Mutations in a nanobody against CheY

The target is the archaeal chemotaxis protein CheY: MAKILVVDDSFDDLETIKQVLETKKHEVTVATNGAQALNAAKITNFDLILLDIQMPTLSGYDLIGLLKEKMNGRTKVVFVSIIPRREADLTEVDGFIQKPFSPKAVLEEVGRMLAA

The starting nanobody, numbered sequentially along its chain, is: QVQLQESGGGLVQPGGSLRLSCAASGSISSDSVMGWYRQTPGNQRELVATISSGGYTRYADSLKGRFTISRENAENTVYLQMNSLKPEDTAIYYCKYFGVVGSYEIVEYWGQGTQVTVSS

Predicted structure:
């Protein structure tokens, strides 16, 4: 069981990921934009952040810099994006989930991040 | 409110250098991202570089190595050092500011743009 933040401007994607992660009894906090995500990170030390790259105002690339200023050094970050893995800049993150995703793909990547 | 003042554009020969600056004033957030985007006629604005208040930088892949962004937090000013300029870099360069305001809002502001022309 882990404390996980999910950041995505798509309510459907947020709800899907949240439901999938709760099947493993993770404590999930959701945010629909960067301001919500930053505020959540001030309140809670998350074990893992799942972060969409393409968001309307503050992209996942922009947001990760601000989030890193709030996180402890053990928090893992995973991008969740429609951008193909080979086209995404993954230098600042620990993992990647390609959209569209299966519940299995989400649980496998999250499991790997939390075991590390 | 945030106001952005851009400077440093102009005409330069291929292979030359320019340094753009953008000073932000007004209600500057402690959590902010500033950066540069550019636009050529008939195209959408494209990323050049961004830098967060904590110093995290991001660059368009094609510009990495030639362009360097930096930030002076005491003056709320970002700089773009552009080296080895090519005719393809000719564009209007816009400063952009994102900040978290109040309880959980993100605001964005754009500068007026500064023309960079690379031509022999």
């Amino acid at each position: 069981m882990a404390k996980i933040l999910v950041v995505d401007d798509s309510f459907d994607d947020l709800e899907t990921i949240k439901q999938v992660l709760e099947t493993k009894k993770h404590e999930v906090t959701v945010a629909t934009n960067g301001a919500q995500a930053l505020n959540a990170a001030k309140i809670t030390n998350f074990d893992l952040i799942l972060l969409d790259i393409q968001m309307p105002t503050l992209s996942g690339y922009d947001l990760i810099g601000l989030l890193k200023e709030k996180m402890n050094g053990r928090t893992k970050v995973v991008f969740v994006s429609i951008i193909p893995r080979r086209e995404a800049d993954l230098t600042e993150v620990d993992g990647f989930i390609q959209k569209p995703f299966s519940p299995k793909a989400v649980l496998e990547e999250v499991g790997r991040m939390l075991a590390a | 409110q945030v106001q952005l003042q851009e400077s440093g554009g102009g005409l330069v020969q291929p292979g030359g250098s320019l340094r753009l600056s953008c000073a932000a004033s007004g209600s500057i957030s402690s959590d902010s991202v500033m950066g540069w985007y550019r636009q050529t006629p008939g195209n959408q604005r494209e990323l050049v570089a961004t830098i967060s208040s904590g110093g995290y930088t991001r660059y368009a892949d094609s510009l990495k190595g030639r362009f360097t962004i930096s930030r002076e937090n005491a003056e709320n000013t970002v700089y773009l050092q552009m080296n080895s300029l090519k005719p393809e870099d000719t564009a209007i360069y816009y400063c952009k500011y994102f900040g978290v305001v109040g309880s959980y809002e993100i605001v964005e502001y754009w500068g007026q743009g500064t023309q960079v022309t690379v031509s022999s």

All structures and changes in binding described here are predictions, not measurements.

Is the E105Y variant a poorer binder of CheY than the starting design?

Prediction: No, it is about equivalent. Binder position 105, in CDR3, trades a negative charge for an aromatic ring. Neither version has a reliable modelled placement on the target, so there are no contacts to compare. The starting design stays.

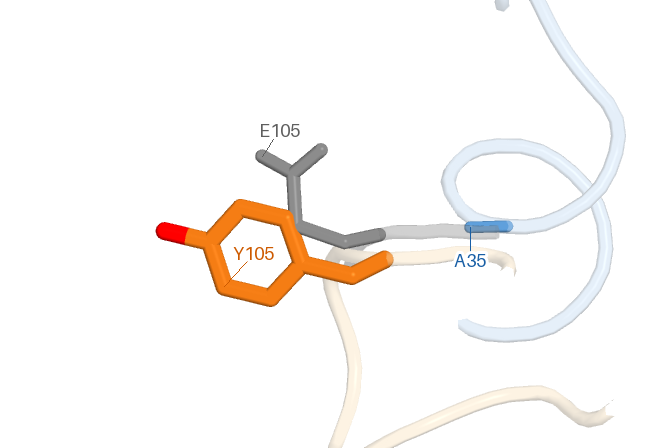
E105Y near target Ala35, with the old side chain in gray, the new one in orange and target residues in blue. These views use one predicted model apiece and draw its polar contacts as dashes; the description keeps to bonds found in a majority of the models.

How do R58S and E105Y together affect binding, compared with the starting design?

Prediction: The pair probably underperforms it. Binder Arg58, in CDR2, loses its long, positive side chain, and the placement remains uncertain. Since E105Y alone made little difference, losing the arginine is the likelier cause.

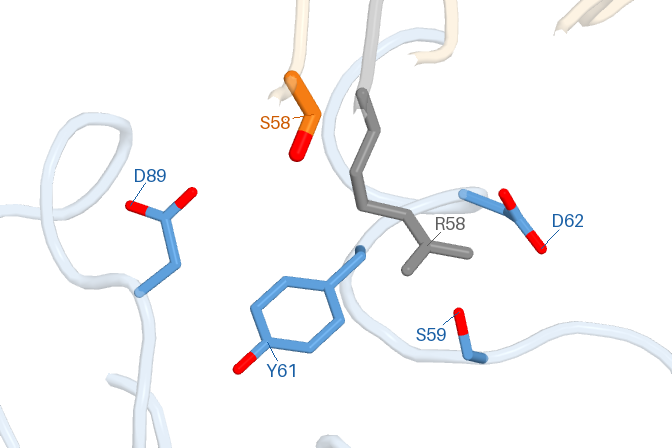
R58S with target Ser59, Tyr61, Asp62 and Asp89.

Do V33T and Y56I give a stronger binder, a weaker binder or no change?

Prediction: A weaker binder. Binder position 33 in CDR1 becomes more polar, while position 56 in CDR2 loses its ring and hydroxyl. Either could matter, but they change together and no dependable pose separates their effects.

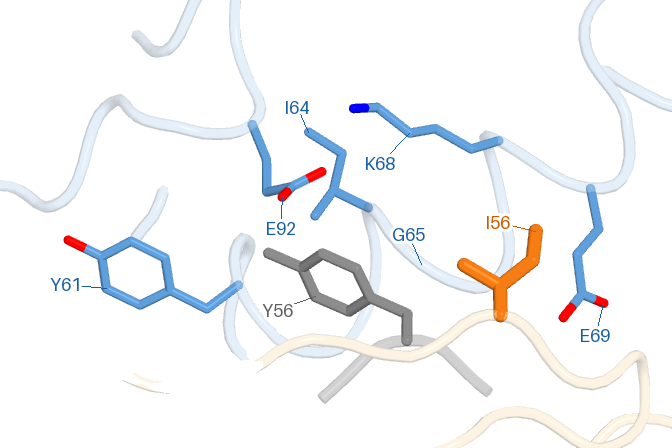
Y56I with target Tyr61, Ile64, Gly65, Lys68, Glu69 and Glu92.

Does combining D31I with Y104T favor or disfavor binding?

Prediction: It disfavors binding. The binder gives up a negative charge in CDR1 and an aromatic ring in CDR3. With the pose unresolved, the loss cannot be traced to either.

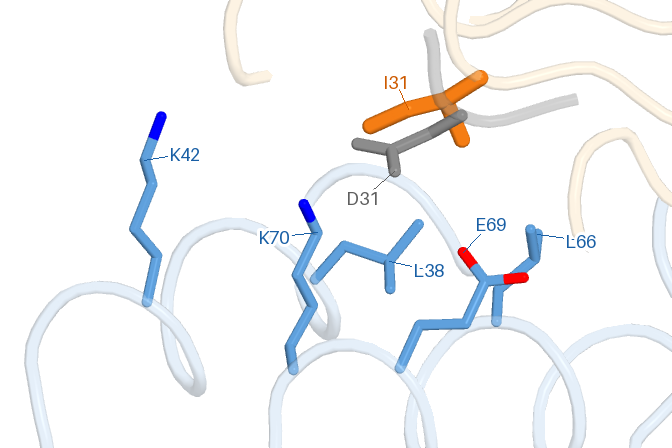
D31I with target Leu38, Lys42, Leu66, Glu69 and Lys70.

Will CheY be bound less tightly after E105K?

Prediction: No, about equally tightly. The binder still has no settled position. Glutamate, tyrosine and lysine all fare similarly at this CDR3 site, suggesting that its charge matters little in the starting design.

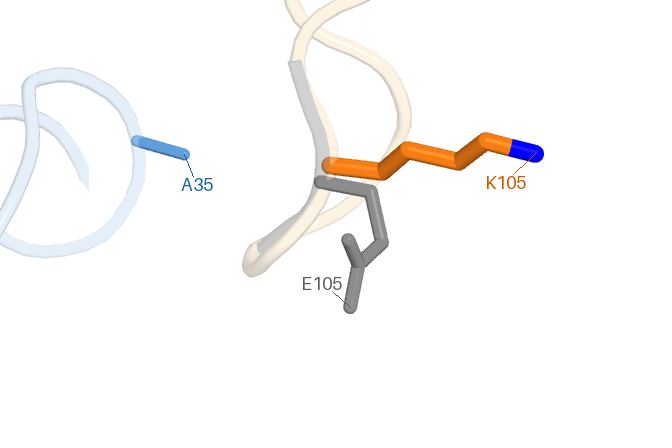
E105K with target Ala35.

Is the R58D variant a poorer binder than the starting design?

Prediction: Yes, a poorer binder. This mutation shortens the CDR2 side chain and reverses its charge. No trustworthy contacts are available, but both designs lacking binder Arg58 fall behind, so its charge or reach appears useful.

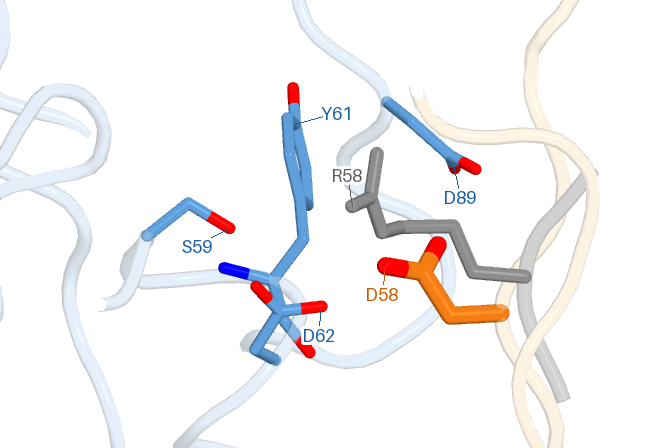
R58D with target Ser59, Tyr61, Asp62 and Asp89.

How does G54N compare with the starting design?

Prediction: It probably matches it. Replacing glycine adds a side chain and restricts the backbone of the binder's CDR2. Asparagine can adopt some turn shapes typical of glycine, which might explain the tolerance, though the pose is too uncertain to tell.

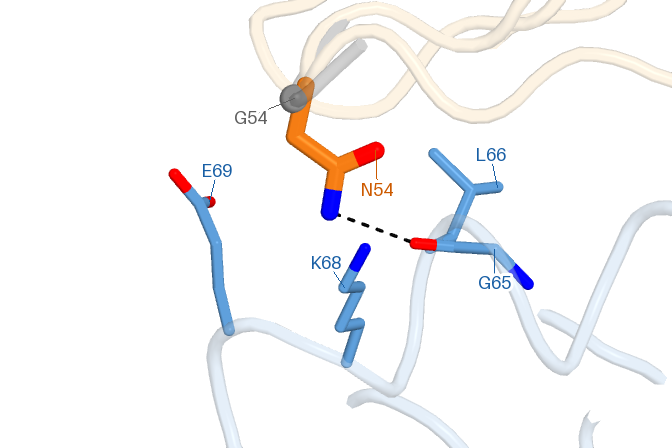
G54N with target Gly65, Leu66, Lys68 and Glu69.

Does S52Q make a stronger binder, a weaker binder or no difference?

Prediction: A weaker binder. Glutamine keeps this CDR2 position of the binder polar but needs much more room than serine. Crowding is one possibility, with no reliable contacts to confirm it.

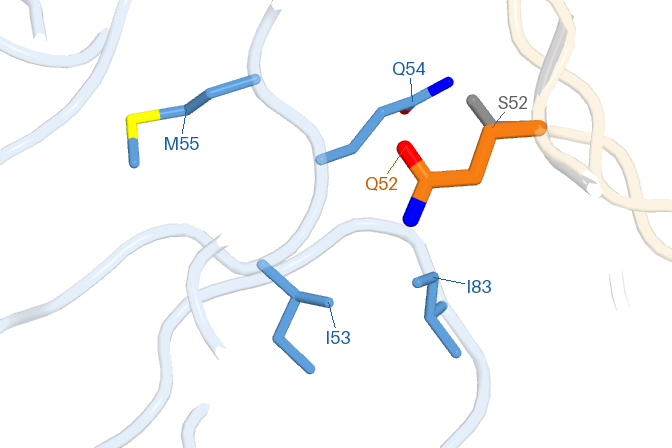
S52Q, with the old binder laid onto the new pose, beside target Ile53, Gln54, Met55 and Ile83.

Do S32D and G54S together favor or disfavor binding?

Prediction: They disfavor it. The binder gains a negative charge in CDR1 and a small side chain in CDR2, and its placement stays unclear. Position 54 tolerated asparagine, which casts some suspicion on Asp32, but neither mutation is tested alone.

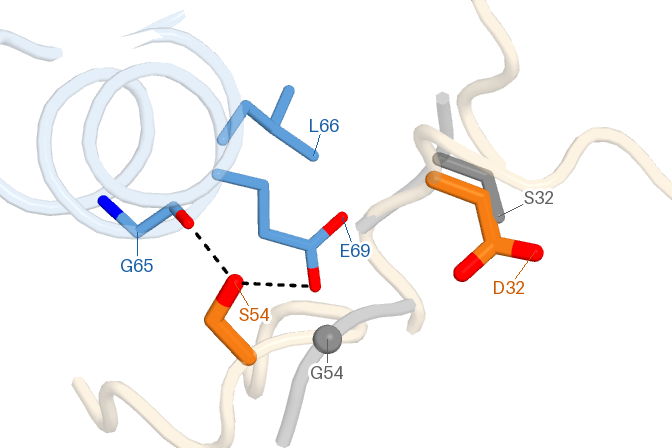
G54S and S32D with target Gly65, Leu66 and Glu69.

Will CheY be held less tightly after Y56R and F98Y?

Prediction: No, about as tightly. The binder swaps a CDR2 ring for a long, positive side chain and adds a hydroxyl to a CDR3 ring. Without a credible pose, two harmless mutations cannot be told from two that cancel.

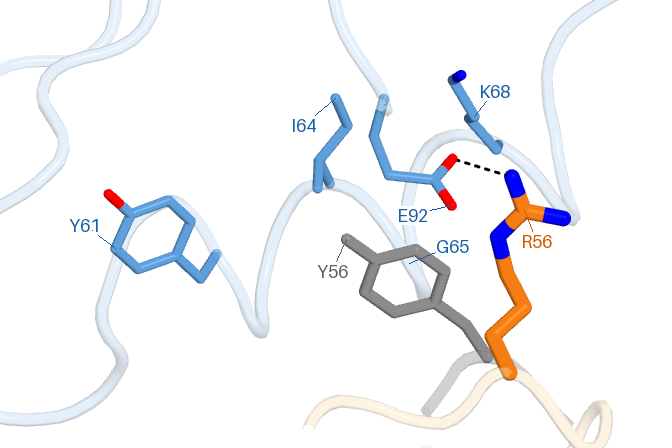
Y56R with target Tyr61, Ile64, Gly65, Lys68 and Glu92.

Is the V33I variant a poorer binder than the starting design?

Prediction: No, an equivalent one. Isoleucine keeps this CDR1 position of the binder branched and hydrophobic, and its extra carbon seems to be tolerated. The pose is still undetermined, and the starting design remains the best design so far.

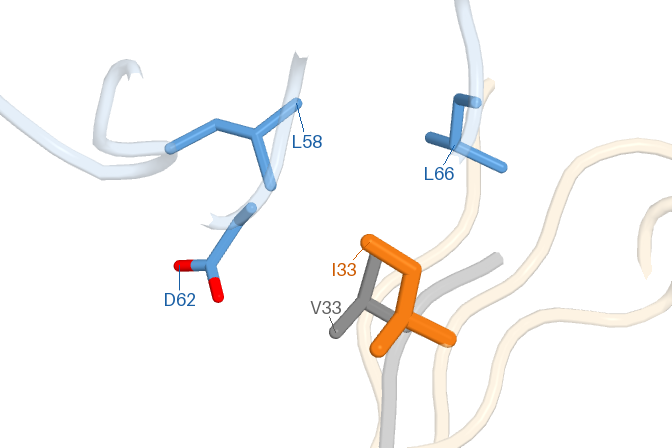
V33I with target Leu58, Asp62 and Leu66.

How do S103Y and Y104D together affect the binder?

Prediction: The pair probably outperforms the starting design. The mutations move the tyrosine one step along CDR3 and put an acid in its old place. Where no contacts could be trusted before, binder Tyr103 now rests against target Asn39, and binder Asp104 makes a backbone hydrogen bond with target Asn33.

A tyrosine ring offers a broad surface for an amide side chain to lie against, so the new arrangement may seat the loop on this polar patch. Neither mutation can be credited alone. Both are carried forward in the best design so far.

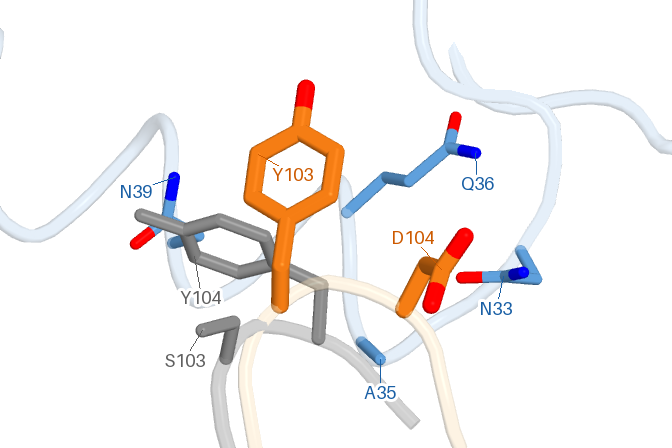
Y104D and S103Y with target Asn33, Ala35, Gln36 and Asn39.

Added to the best design so far, do S32N and V100I give a stronger binder, a weaker binder or no change?

Prediction: A stronger binder. In the binder's CDR1, Asn32 only grazes target Leu66, as serine did. In CDR3, Ile100 lies against target Ala35 and Leu38, as valine did. The larger isoleucine might fill this hydrophobic spot more fully, but the unchanged partners do not explain the gain or show which mutation supplies it. Both are kept.

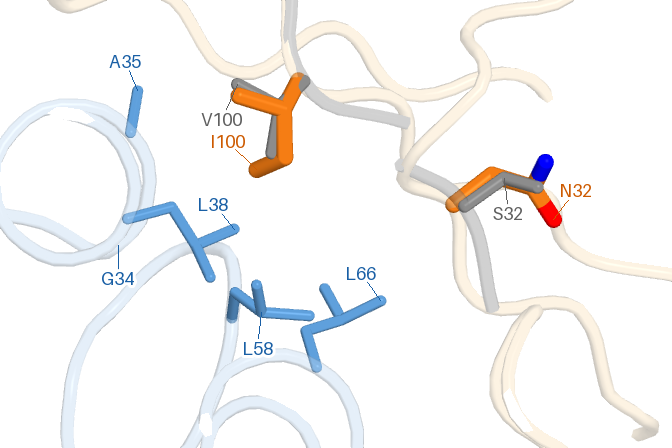
V100I and S32N with target Gly34, Ala35, Leu38, Leu58 and Leu66.

Does S52A favor or disfavor binding, relative to the best design so far?

Prediction: It does neither. Binder Ser52 sits against target Gly65 and Leu66, whereas alanine touches only Gly65. Elsewhere, binder Asp31 gains contact with target Leu38, and binder Tyr56 forms a hydrogen bond with target Glu92. These shifts may offset one another. Given the earlier glutamine result, small size seems more important here than the hydroxyl. Ser52 stays.

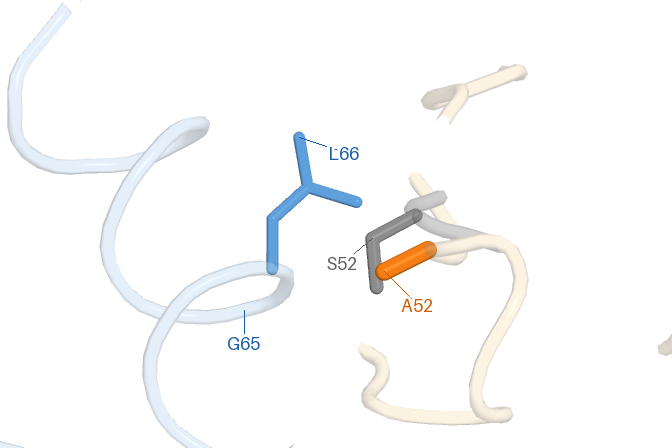
S52A with target Gly65 and Leu66.

Will CheY be bound less tightly after F98V is added to the best design so far?

Prediction: No, far more tightly. Binder Phe98, in CDR3, presses against target Thr57 and Leu58. The smaller valine keeps only Leu58, while binder Glu108 now reaches Thr57.

Valine preserves a hydrophobic partner for the leucine, and removing the ring may let CDR3 settle more closely against this target loop. That reading also fits the lack of gain in the earlier design carrying the equally bulky Tyr98. F98V joins the best design so far.

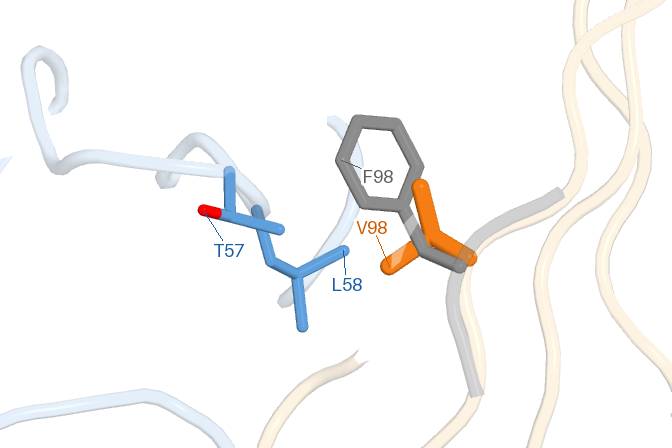
F98V with target Thr57 and Leu58.

Is a variant with V98F and Y103R a poorer binder than the best design so far?

Prediction: Yes, a much poorer binder. Binder Phe98 again covers target Thr57 and Leu58, and binder Glu108 loses its contact with Thr57. Binder Arg103 keeps the backbone hydrogen bond to target Asn39, but lacks the tyrosine's packing on that residue and its backbone-to-backbone bond with target Gln36. Binder Tyr56 picks up a contact with target Ile64.

Undoing the valine mutation plausibly accounts for much of the predicted drop. A flexible arginine may also replace the flat ring poorly, though its share is unknown. Neither mutation is kept.

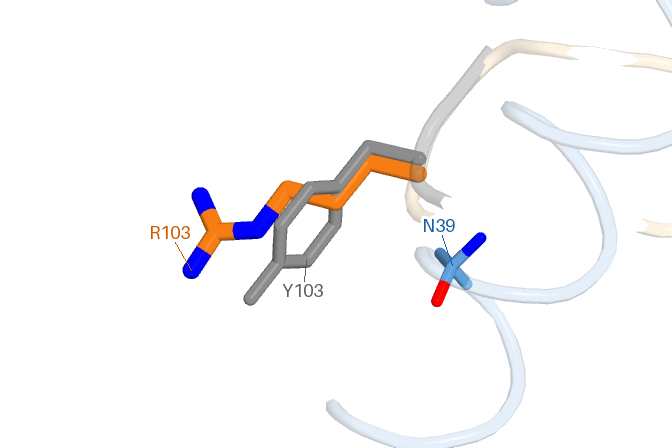
Y103R with target Asn39.

The best design overall carries S32N, F98V, V100I, S103Y and Y104D. It is predicted to bind far better than the starting design, with a confidently modelled interface.

Its sequence is: QVQLQESGGGLVQPGGSLRLSCAASGSISSDNVMGWYRQTPGNQRELVATISSGGYTRYADSLKGRFTISRENAENTVYLQMNSLKPEDTAIYYCKYVGIVGYDEIVEYWGQGTQVTVSS

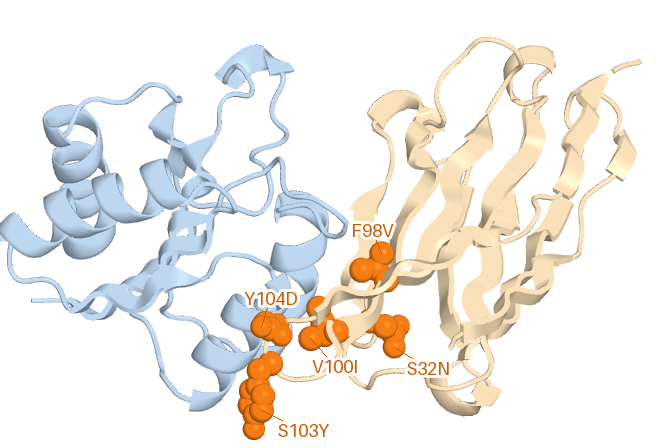
The final complex, with CheY in pale blue, the binder in pale orange and the side chains that differ from the start as orange spheres.

What, then, does CheY want from a binder?

In CDR3, the predictions favor compact hydrophobic side chains beside an aromatic one. Binder Val98 meets target Leu58, Ile100 meets target Ala35 and Leu38, and Ile106 lies across target Asn33, Gly34, Thr57 and Leu58. Binder Tyr103 packs on target Asn39, with Asp104 against target Gln36. Backbone hydrogen bonds tie binder residues 102 to 104 to target Asn33, Gln36 and Asn39, so the loop's shape probably matters as well as its side chains.

In CDR1 and CDR2, the model favors complementary charges around further packing. Binder Arg58 forms a salt bridge with target Asp62 and lies against target Tyr61, which may explain the predicted cost of replacing it. Binder Asp31 pairs with target Lys42 and Lys70, and binder Thr50 hydrogen bonds to target Asp62. Hydrophobic Val33 on the binder touches target Asp62 and Leu66, while the broad side chain of binder Tyr56 spans target Gly65, Lys68 and Glu92.

The predictions argue against a bulky ring at binder position 98, glutamine at 52 and loss of Arg58. Evidence against Ile31, Asp32, Thr33, Ser54, Ile56, Arg103 and Thr104 is less direct, because each appeared only in a pair. Extra negative charge also deserves caution near binder Asp31 and framework Asp61, which already sit close to target Glu69 and Asp89, respectively.